# Redesigning a minibinder against a DUF35 domain-containing protein

The target is a DUF35 domain-containing protein from Actinomycetota.

Target sequence: MNIKRPIPIADLDSVAWWSAVSRHEFVCARCSDCNVWRWPARAICGACGSMTWEWQELSGNGTIASWIVNRHGFGGAFPLPSTVVLVRLAEQDDLLLPGGWAGSADGVDLSVGLSVVVGFEDIESEGGDSDQAVLSWGPRHD

Starting binder sequence: GYIEIVDSDGETLKIPFDTPDFKNLDKDARELFKKKGEEAKLALIALILYQNPGEYTVEEAEEIVDEFFNQ

Co-folded model of the target and the binder:
């Protein structure tokens, strides 16, 4: 069942983030007053209470904090198994961002602390329109 | 089916599901999942968003996961 509702301002910022991802732009909200990064973007900074923030570009580097291997469909059309990772970004120790995994679908090549780099996976709709994308993290090779 | 969550300590939790929603989660599995705390919550939010690109805001995904955690 589709449960979408009218979107408040915070929801509009989430749409903007997904739009940036579709353009292969890797950005995150950063408080203008205390410089703390956050994901997802919220109207109010959790560290200092400021309502002023801006999108800033991230390096794309991080380490694996945790992951999910999904072996249950949840009504989706994704091939199974499907792995989603939570990545600790280089910019801030408590800045965690989710994304897909470009490695093994069952996550056997993952370990906590593994160095990773952001990528993007374009999603083709049934109409051939590729206006959607997701993050796709992969191992970082120097 | 089921999902596996590997937390930041490297510990794995298996959560069995009989249907595509969270309503049929075994009580014991739900309690173990709650013990994984905020990482488990964020990972489920990410799963919803990743498997349904453009369909949910983060707030909508949080509401779905909060409903799951409050059962």
């Amino acid at each position: 069942m589709n449960i979408k509702r009218p979107i408040p301002i915070a929801d509009l910022d989430s749409v903007a983030w997904w739009s940036a991802v579709s353009r292969h732009e890797f950005v995150c909200a950063r408080c203008s007053d205390c410089n703390v990064w956050r994901w997802p973007a919220r109207a109010i900074c959790g560290a200092c209470g400021s309502m002023t923030w801006e999108w800033q570009e991230l390096s794309g580097n991080g380490t694996i904090a945790s992951w999910i291997v999904n072996r249950h469909g949840f009504g989706g059309a994704f091939p199974l198994p499907s792995t989603v990772v939570l990545v600790r970004l280089a910019e801030q120790d408590d800045l965690l961002l989710p994304g897909g995994w470009a490695g093994s679908a069952d996550g056997v090549d993952l370990s906590v602390g593994l160095s990773v780099v952001v990528g993007f996976e374009d999603i083709e709709s049934e109409g051939g329109d590729s206006d959607q994308a997701v993050l796709s993290w992969g191992p970082r090779h120097d | 089916g089921y999902i596996e969550i590997v937390d930041s300590d490297g510990e794995t939790l298996k959560i069995p599901f009989d249907t595509p929603d969270f309503k049929n989660l075994d009580k014991d599995a739900r309690e173990l999942f709650k013990k994984k705390g905020e990482e488990a919550k964020l990972a489920l939010i990410a799963l919803i968003l990743y498997q349904n690109p453009g369909e949910y805001t983060v707030e909508e995904a949080e509401e779905i996961v909060d409903e799951f955690f409050n059962q």

The structures and the outcomes on this page were all computed by a structure prediction model, and none has been tested at the bench.

## The binder's strands and the helix 2 face

The first candidate combined three swaps: Phe17 to Val on strand 2, Pro20 to Asp in the loop that follows, and Leu47 to Phe on helix 2. On this prediction, the trio would make binding stronger. Val17 still rested against the target's His72 and Phe74, as Phe17 had. Pro20 had only grazed that area, whereas Asp20 hydrogen-bonded to His72 and lay against Phe74 and Gly75. Phe47 touched the same two target residues as Leu47, Asn70 and Phe74. One backbone pairing, between the binder's Tyr2 and His72, was lost. The new polar contact at position 20 may have helped, but the three swaps came together and none can be credited alone. All three passed into the parent sequence.

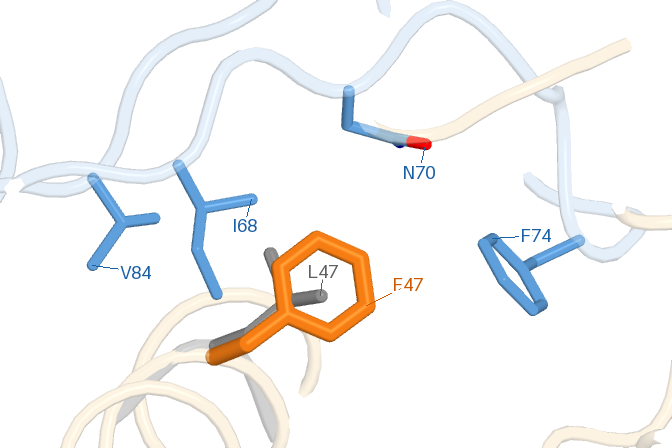
Close-up of Leu47 to Phe, with the old side chain in gray, the new one in orange and the target's Ile68, Asn70, Phe74 and Val84 in blue. Each close-up shows one of several predicted models, with close polar atoms joined by dashes; the text follows the consensus of the predictions, so the two can differ.

The next candidate changed strand 1 at two positions, Glu4 to Ile and Val6 to Ile, and the loop after strand 2 at one, Asp21 to Leu. Were the binder to take on these swaps, the predicted result would be a large loss of binding. In the parent sequence, Glu4 paired backbone to backbone with the target's Val69 and formed a salt bridge with Arg71. Val6 paired with Trp67 and lay against it, while Asp21 had no lasting contact. The model could not settle on a placement for the changed binder, so its new contacts cannot be read. Ile4 has no charge to offer Arg71, which probably counted against it, though the swaps were not separated. The parent sequence stayed as it was.

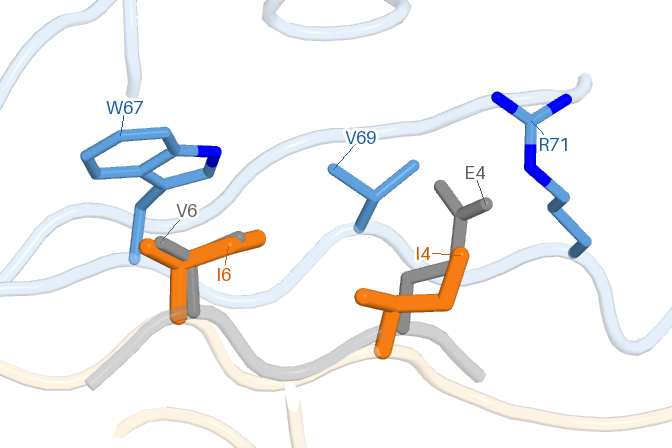
Close-up of Glu4 to Ile and Val6 to Ile, with the target's Trp67, Val69 and Arg71 drawn.

A milder set followed: Ile3 to Leu on strand 1, Val17 to Ile on strand 2 and Asp20 to Asn in the loop. Under these swaps, binding to the target was predicted to be essentially unaffected. Ile3 had lain against the target's Phe74, and Leu3 rested on Ile68 and Asn70 instead. Ile17 kept Val17's contacts with His72 and Phe74. Asn20 kept the hydrogen bond to His72 and the contact with Phe74, and added a hydrogen bond to the backbone of Gly75. The likely reason is that each new side chain resembled the old one in size and polarity. The swaps were not carried forward.

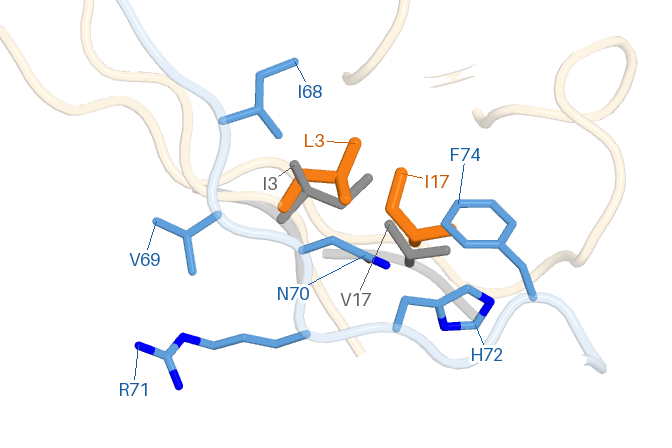
Close-up of Ile3 to Leu and Val17 to Ile, with the target's Ile68, Val69, Asn70, Arg71, His72 and Phe74 drawn.

## Position 43, facing the target's strands

Ala43 to Ile was tried alone, in the middle of helix 2. Carrying it, the binder was predicted to be improved in binding relative to the parent sequence. Ala43 had reached only the target's Ile68. Ile43 touched Trp67, Ile68, Val84, Val85 and Leu86, a largely nonpolar group spread over the target's strands. A bigger hydrophobic side chain plausibly covered more of that surface. As the only change, Ile43 can be credited with the predicted gain, and it joined the parent sequence.

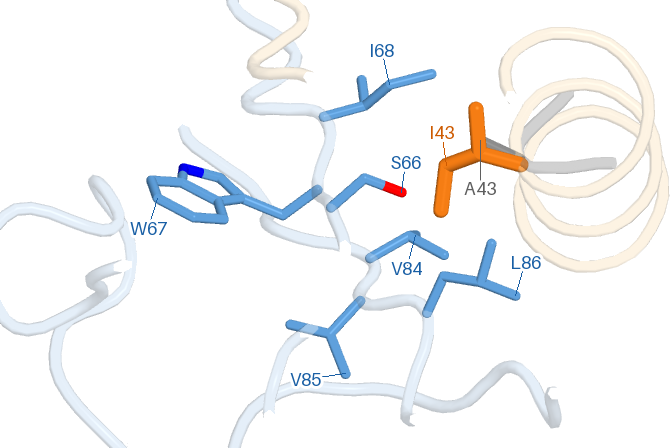
Close-up of Ala43 to Ile, with the target's Ser66, Trp67, Ile68, Val84, Val85 and Leu86 drawn.

The same position changed again in a candidate with Gly1 to Ala at the start of strand 1, Ile43 to Met, and Tyr56 to Leu in the loop before helix 3. On this prediction, the three swaps would make binding weaker. Met43 kept the target's Trp67 and Ile68 and gained Ser66, but gave up Val84, Val85 and Leu86. Ala1 settled against His72, which Gly1 had only brushed. Position 56 made slight contact either way, with Ile9 before and Trp18 after. The nonpolar contact lost at position 43 is a likely contributor, although the swaps were not tested apart. Ile43 stayed.

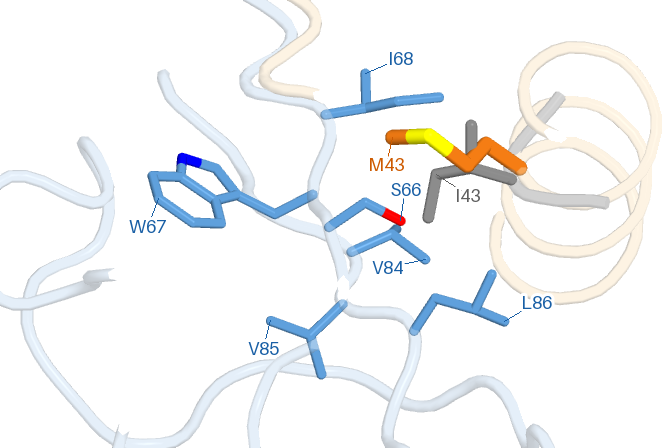
Close-up of Ile43 to Met, with the target's Ser66, Trp67, Ile68, Val84, Val85 and Leu86 drawn.

## Two loop positions, 19 and 57

Thr19 to Ala removed a hydroxyl group from the loop after strand 2. Were the binder to take on this swap, the predicted result would be little or no change in binding. Thr19 had used its backbone to hydrogen-bond to the target's His72, and Ala19 did the same. That probably explains the tolerance, since the bond did not depend on the side chain. Next door, Asp20 lost its hydrogen bond to His72 and its contact with Phe74, with no visible penalty. Thr19 was kept.

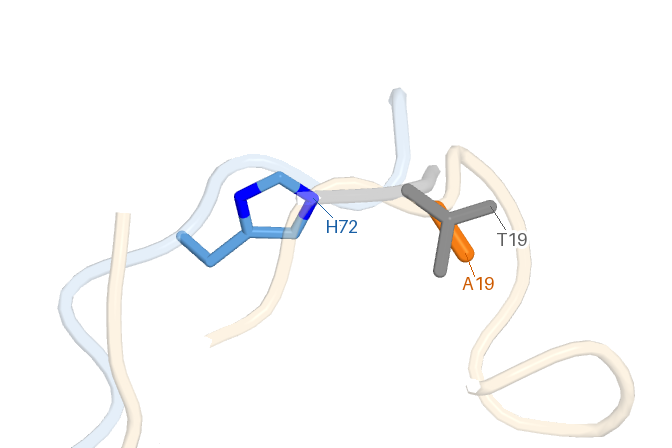
Close-up of Thr19 to Ala, with the target's His72 drawn.

Thr57 to Ser was a small trim in the loop leading into helix 3. Under this swap, binding was predicted to be about the same. Thr57 had only skimmed the target's Ile9, Ala10 and Asp11, and Ser57 skimmed Ile9 alone. Both side chains are small and carry a hydroxyl, so a similar result is unsurprising. Thr57 remained in the parent sequence for the time being.

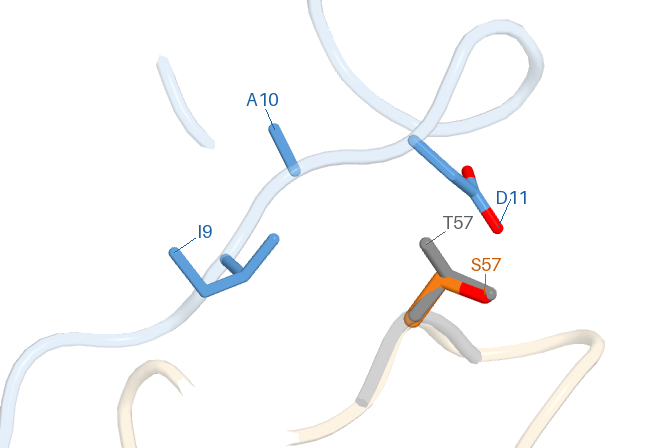
Close-up of Thr57 to Ser, with the target's Ile9, Ala10 and Asp11 drawn.

## Strand 1, helix 2 and the start of helix 3

The next candidate spread its swaps widely: Ile5 to Lys on strand 1, Phe22 to Arg in the loop after strand 2, and Glu62 to Asp on helix 3. Carrying them, the binder was predicted to be severely impaired in binding relative to the parent sequence. Ile5 had rested on the target's Ile68 and Phe22 on Phe74, while Glu62 had formed a salt bridge with Arg42. No reliable placement emerged for the changed binder, so the replacements' contacts are unknown. Two of the swaps put positive charge where hydrophobic side chains had met hydrophobic partners, a probable cost. The share of each swap is unresolved, and none was kept.

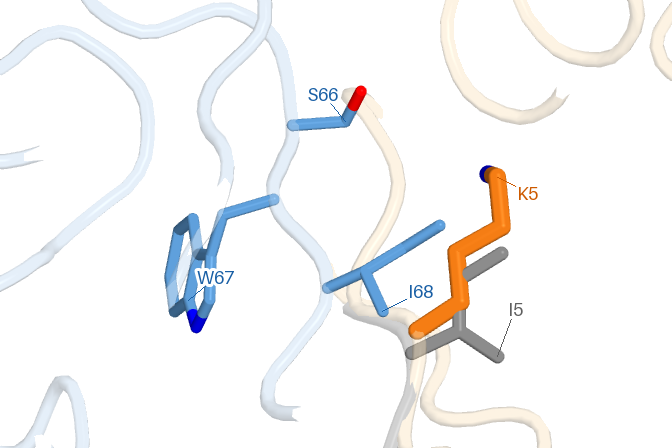
Close-up of Ile5 to Lys, with the target's Ser66, Trp67 and Ile68 drawn.

Ala46 to Arg was tested alone on helix 2. On this prediction, it would make binding weaker. Ala46 had touched the target's Pro98. Arg46 touched Pro98, Trp39 and Leu86 and hydrogen-bonded to the backbone of Leu96, and some neighbors gained contacts too. Against that, Ile43 lost Trp67 and Val85, and Asp20 lost its hydrogen bond to His72. The count of contacts does not explain the result. Placing a charged side chain among mostly nonpolar residues may have cost more than it returned. Ala46 stayed.

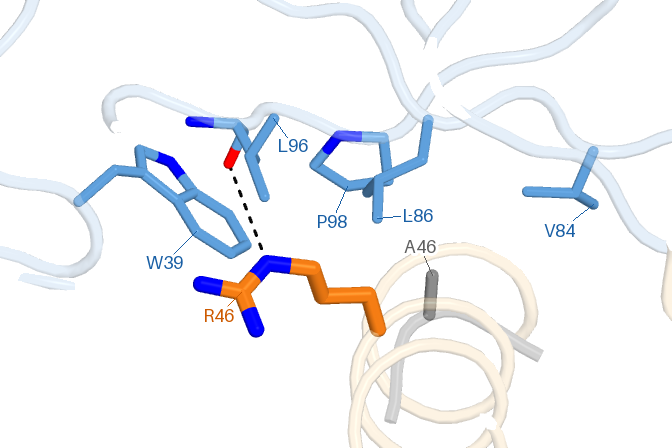
Close-up of Ala46 to Arg, with the target's Trp39, Val84, Leu86, Leu96 and Pro98 drawn.

Another candidate changed helix 2 twice, Leu42 to Val and Tyr50 to Arg, and helix 3 once, Glu59 to Asn. Were the binder to take on all three, the predicted result would be a loss of binding. Val42 kept the target's Leu86 but exchanged Leu96 for Trp39 and Pro98. Tyr50 had lain against Gly99 and Val134, whereas Arg50 rested on Gly100 and formed a salt bridge with Glu121. Glu59 had sat near Asp11 and Asp13, which share its negative charge, and Asn59 instead hydrogen-bonded to Ser14 and to the backbone of Ala10. Ile43 lost Leu86, and Phe47 lost Ile68. Losing the aromatic ring at position 50 may have mattered, but the swaps were not isolated. The parent sequence was unchanged.

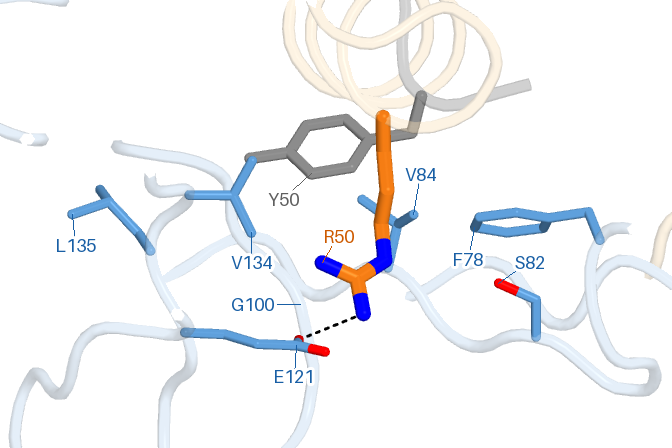
Close-up of Tyr50 to Arg, with the target's Phe78, Ser82, Val84, Gly100, Glu121, Val134 and Leu135 drawn.

Positions 42 and 59 came up again with Leu42 to Pro, Thr57 to Ser and Glu59 to Ser. Under these swaps, binding to the target was predicted to be better. Pro42 kept the target's Leu86 and lost Leu96. Ser57 now lay against Ile9. Ser59 hydrogen-bonded to Asp11 through both its backbone and its side chain, where Glu59 had faced like charge. Relief of that repulsion is a reasonable inference, although Asn59 also removed the charge in a weaker candidate that carried other swaps. Thr57 to Ser had made no difference alone, so Pro42, Ser59 or the combination probably mattered more. All three were carried forward.

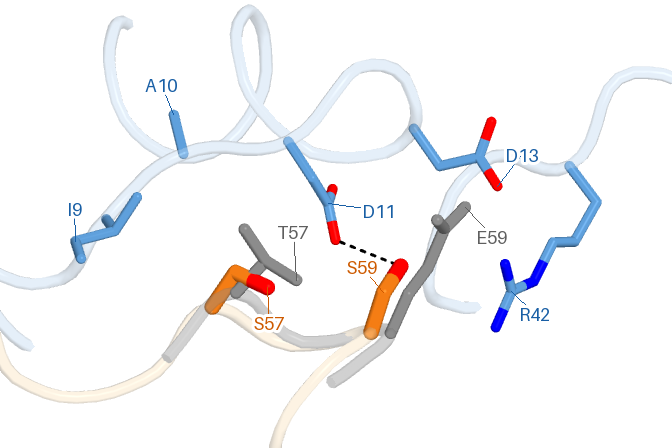
Close-up of Glu59 to Ser and Thr57 to Ser, with the target's Ile9, Ala10, Asp11, Asp13 and Arg42 drawn.

## The loop after helix 2, and positions away from the target

Asn52 to Phe was a single swap just past helix 2. Carrying it, the binder was predicted to be improved in binding relative to the parent sequence. Asn52 had scarcely met the target's Phe74, while Phe52 rested firmly against it. Tyr50 also gained a hydrogen bond to the backbone of Leu135, Pro42 regained Leu96 and Asp20 regained His72, while Ile3 lost Asn70. An aromatic, hydrophobic side chain probably suited Phe74 better than a polar amide. Phe52 entered the parent sequence.

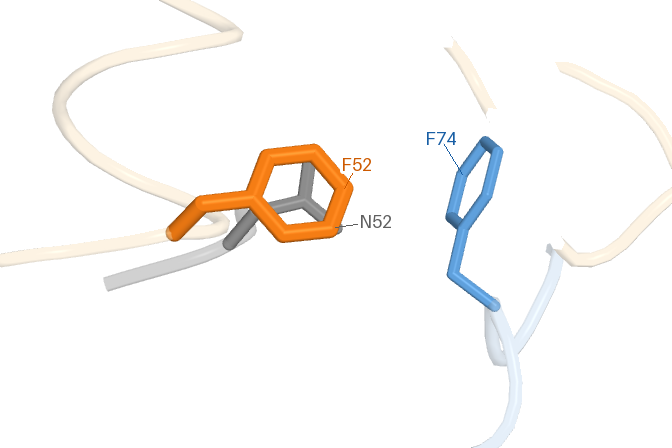
Close-up of Asn52 to Phe, with the target's Phe74 drawn.

Phe33 to Ile on helix 1 and Ala40 to Ile on helix 2 were tried together. On this prediction, the pair would make binding stronger. Neither position had a lasting contact with the target before or after. Elsewhere, Ile3 regained the target's Asn70, and Val6 lost a backbone hydrogen bond to Ser66. These small shifts do not explain the gain, and the two swaps were not separated. Both were kept.

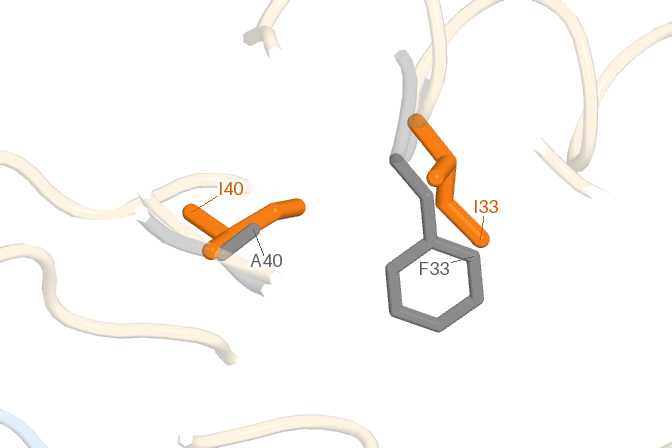
Close-up of Phe33 to Ile and Ala40 to Ile, with no target residue near enough to be drawn.

## Strand 1 and helix 2 revisited

The next candidate held Tyr2 to His on strand 1, Ile43 to Gln on helix 2 and Phe52 to Leu just after it. Were the binder to take on these swaps, the predicted result would be a large loss of binding. His2 kept Tyr2's backbone pairing and side-chain contact with the target's Arg71, and Leu52 still touched Phe74. Gln43 gained a hydrogen bond to Ser66 but lost Trp67 and Val85. Farther off, Ile3 lost Ile68 and Ser57 lost its hydrogen bond to Asp11. A polar side chain facing a mostly nonpolar patch may be part of the reason, but the contacts hardly account for so large a drop. None of the swaps was kept.

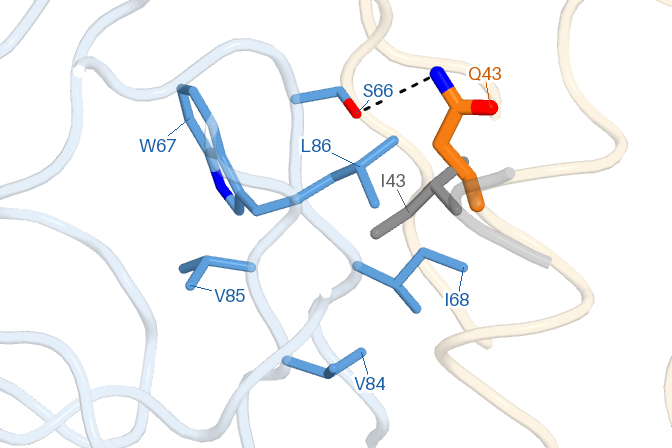
Close-up of Ile43 to Gln, with the target's Ser66, Trp67, Ile68, Val84, Val85 and Leu86 drawn.

Three helix 2 swaps came next: Ala46 to Ser, Phe47 to Tyr and Leu49 to Thr. Under them, binding was predicted to be worse. Ser46 still met the target's Pro98. Tyr47 kept Phe47's contacts with Ile68, Asn70 and Phe74, and added Val84 and a hydrogen bond to Asn70. Thr49 lost the contact Leu49 had made with Pro8. That lost hydrophobic contact is the clearest local deficit, but the blame cannot be divided with confidence. The parent sequence kept Ala46, Phe47 and Leu49.

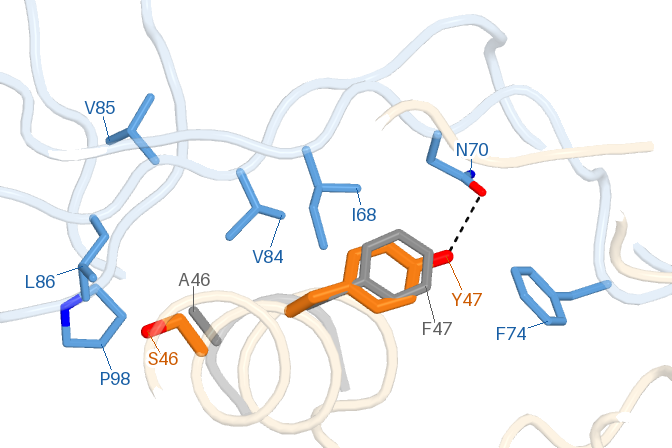
Close-up of Phe47 to Tyr and Ala46 to Ser, with the target's Ile68, Asn70, Phe74, Val84, Val85, Leu86 and Pro98 drawn.

Phe47 to Leu restored the starting residue at one position. Carrying it, the binder was predicted to be impaired in binding relative to the parent sequence. Phe47 had touched the target's Ile68, Asn70 and Phe74, and Leu47 held only Ile68. Phe52 also lost its contact with Phe74, and Ser57 its hydrogen bond to Asp11. The smaller, non-aromatic side chain probably covered this patch less well. As a lone swap, it supports Phe47 directly, and Phe47 stayed.

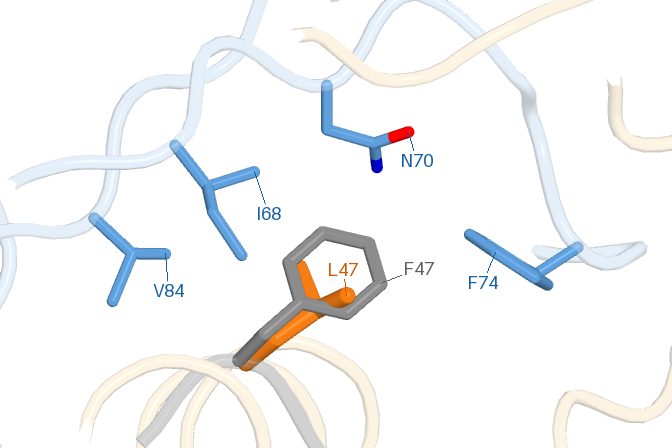
Close-up of Phe47 to Leu, with the target's Ile68, Asn70, Phe74 and Val84 drawn.

Asp7 to Ile, at the end of strand 1, was paired with Ile43 to Thr. On this prediction, the two swaps would make binding weaker. Asp7 had only grazed the target's Ala65, Ser66 and Val112, and Ile7 settled against Ser66. Thr43 hydrogen-bonded to Ser66 and kept Trp67 and Ile68, but lost Val85 and Leu86. Ser57 lost its hydrogen bond to Asp11. Reduced nonpolar coverage at position 43 is a plausible cause, though Ile7 was not tested alone. Neither swap was adopted.

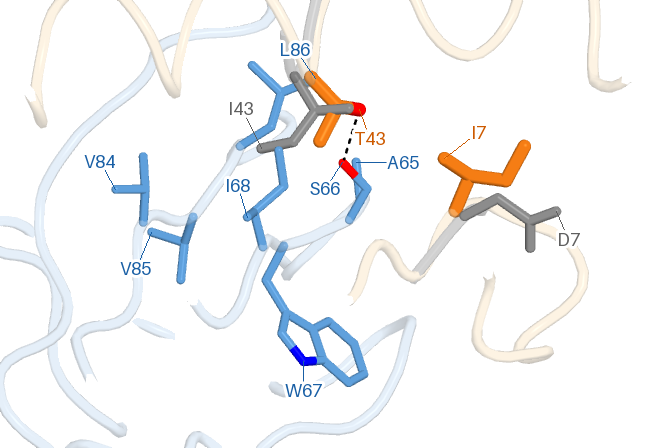
Close-up of Ile43 to Thr and Asp7 to Ile, with the target's Ala65, Ser66, Trp67, Ile68, Val84, Val85 and Leu86 drawn.

## The overall best sequence

The overall best was the parent sequence as it stood after Phe33 to Ile and Ala40 to Ile. It was predicted to bind far better than the starting sequence.

Final binder sequence: GYIEIVDSDGETLKIPVDTDDFKNLDKDARELIKKKGEEIKPILIAFILYQFPGEYSVSEAEEIVDEFFNQ

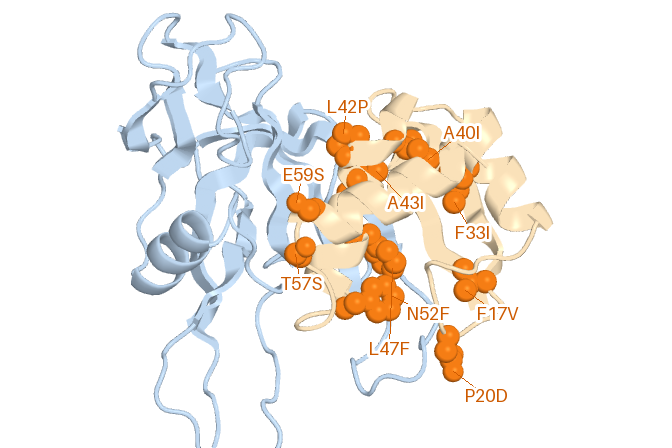
The whole final complex, with the target in pale blue, the binder in pale orange and the side chains that differ from the start as orange spheres.

## What this target wants from a binder

The predictions favor a hydrophobic helix 2 face. Position 43 is best served by Ile, which reaches the target's Trp67, Ile68, Val85 and Leu86. Ala was weaker there in a direct comparison, and Met, Gln and Thr all appeared in weaker combinations. Position 47 favors Phe over Leu, and position 52 favors Phe over Asn, both beside the target's Phe74. Position 46 suits small Ala better than Arg. Leu49 and Tyr50 look worth keeping, though their replacements were tested only alongside other swaps.

On strand 1, the predictions favor keeping Glu4 opposite the target's Arg71 and hydrophobic residues at positions 5 and 6, again with the doubt that comes from grouped swaps. Near the target's Asp11, Ser59 looks preferable to Glu, while position 57 accepts Thr or Ser. Position 19 tolerates Ala because its contact runs through the backbone. The main things to avoid are charged or polar side chains facing the target's nonpolar patches, even when they bring a new hydrogen bond or salt bridge. The gain from Ile33 and Ile40 is a reminder that positions away from the target can matter for reasons the contacts do not show.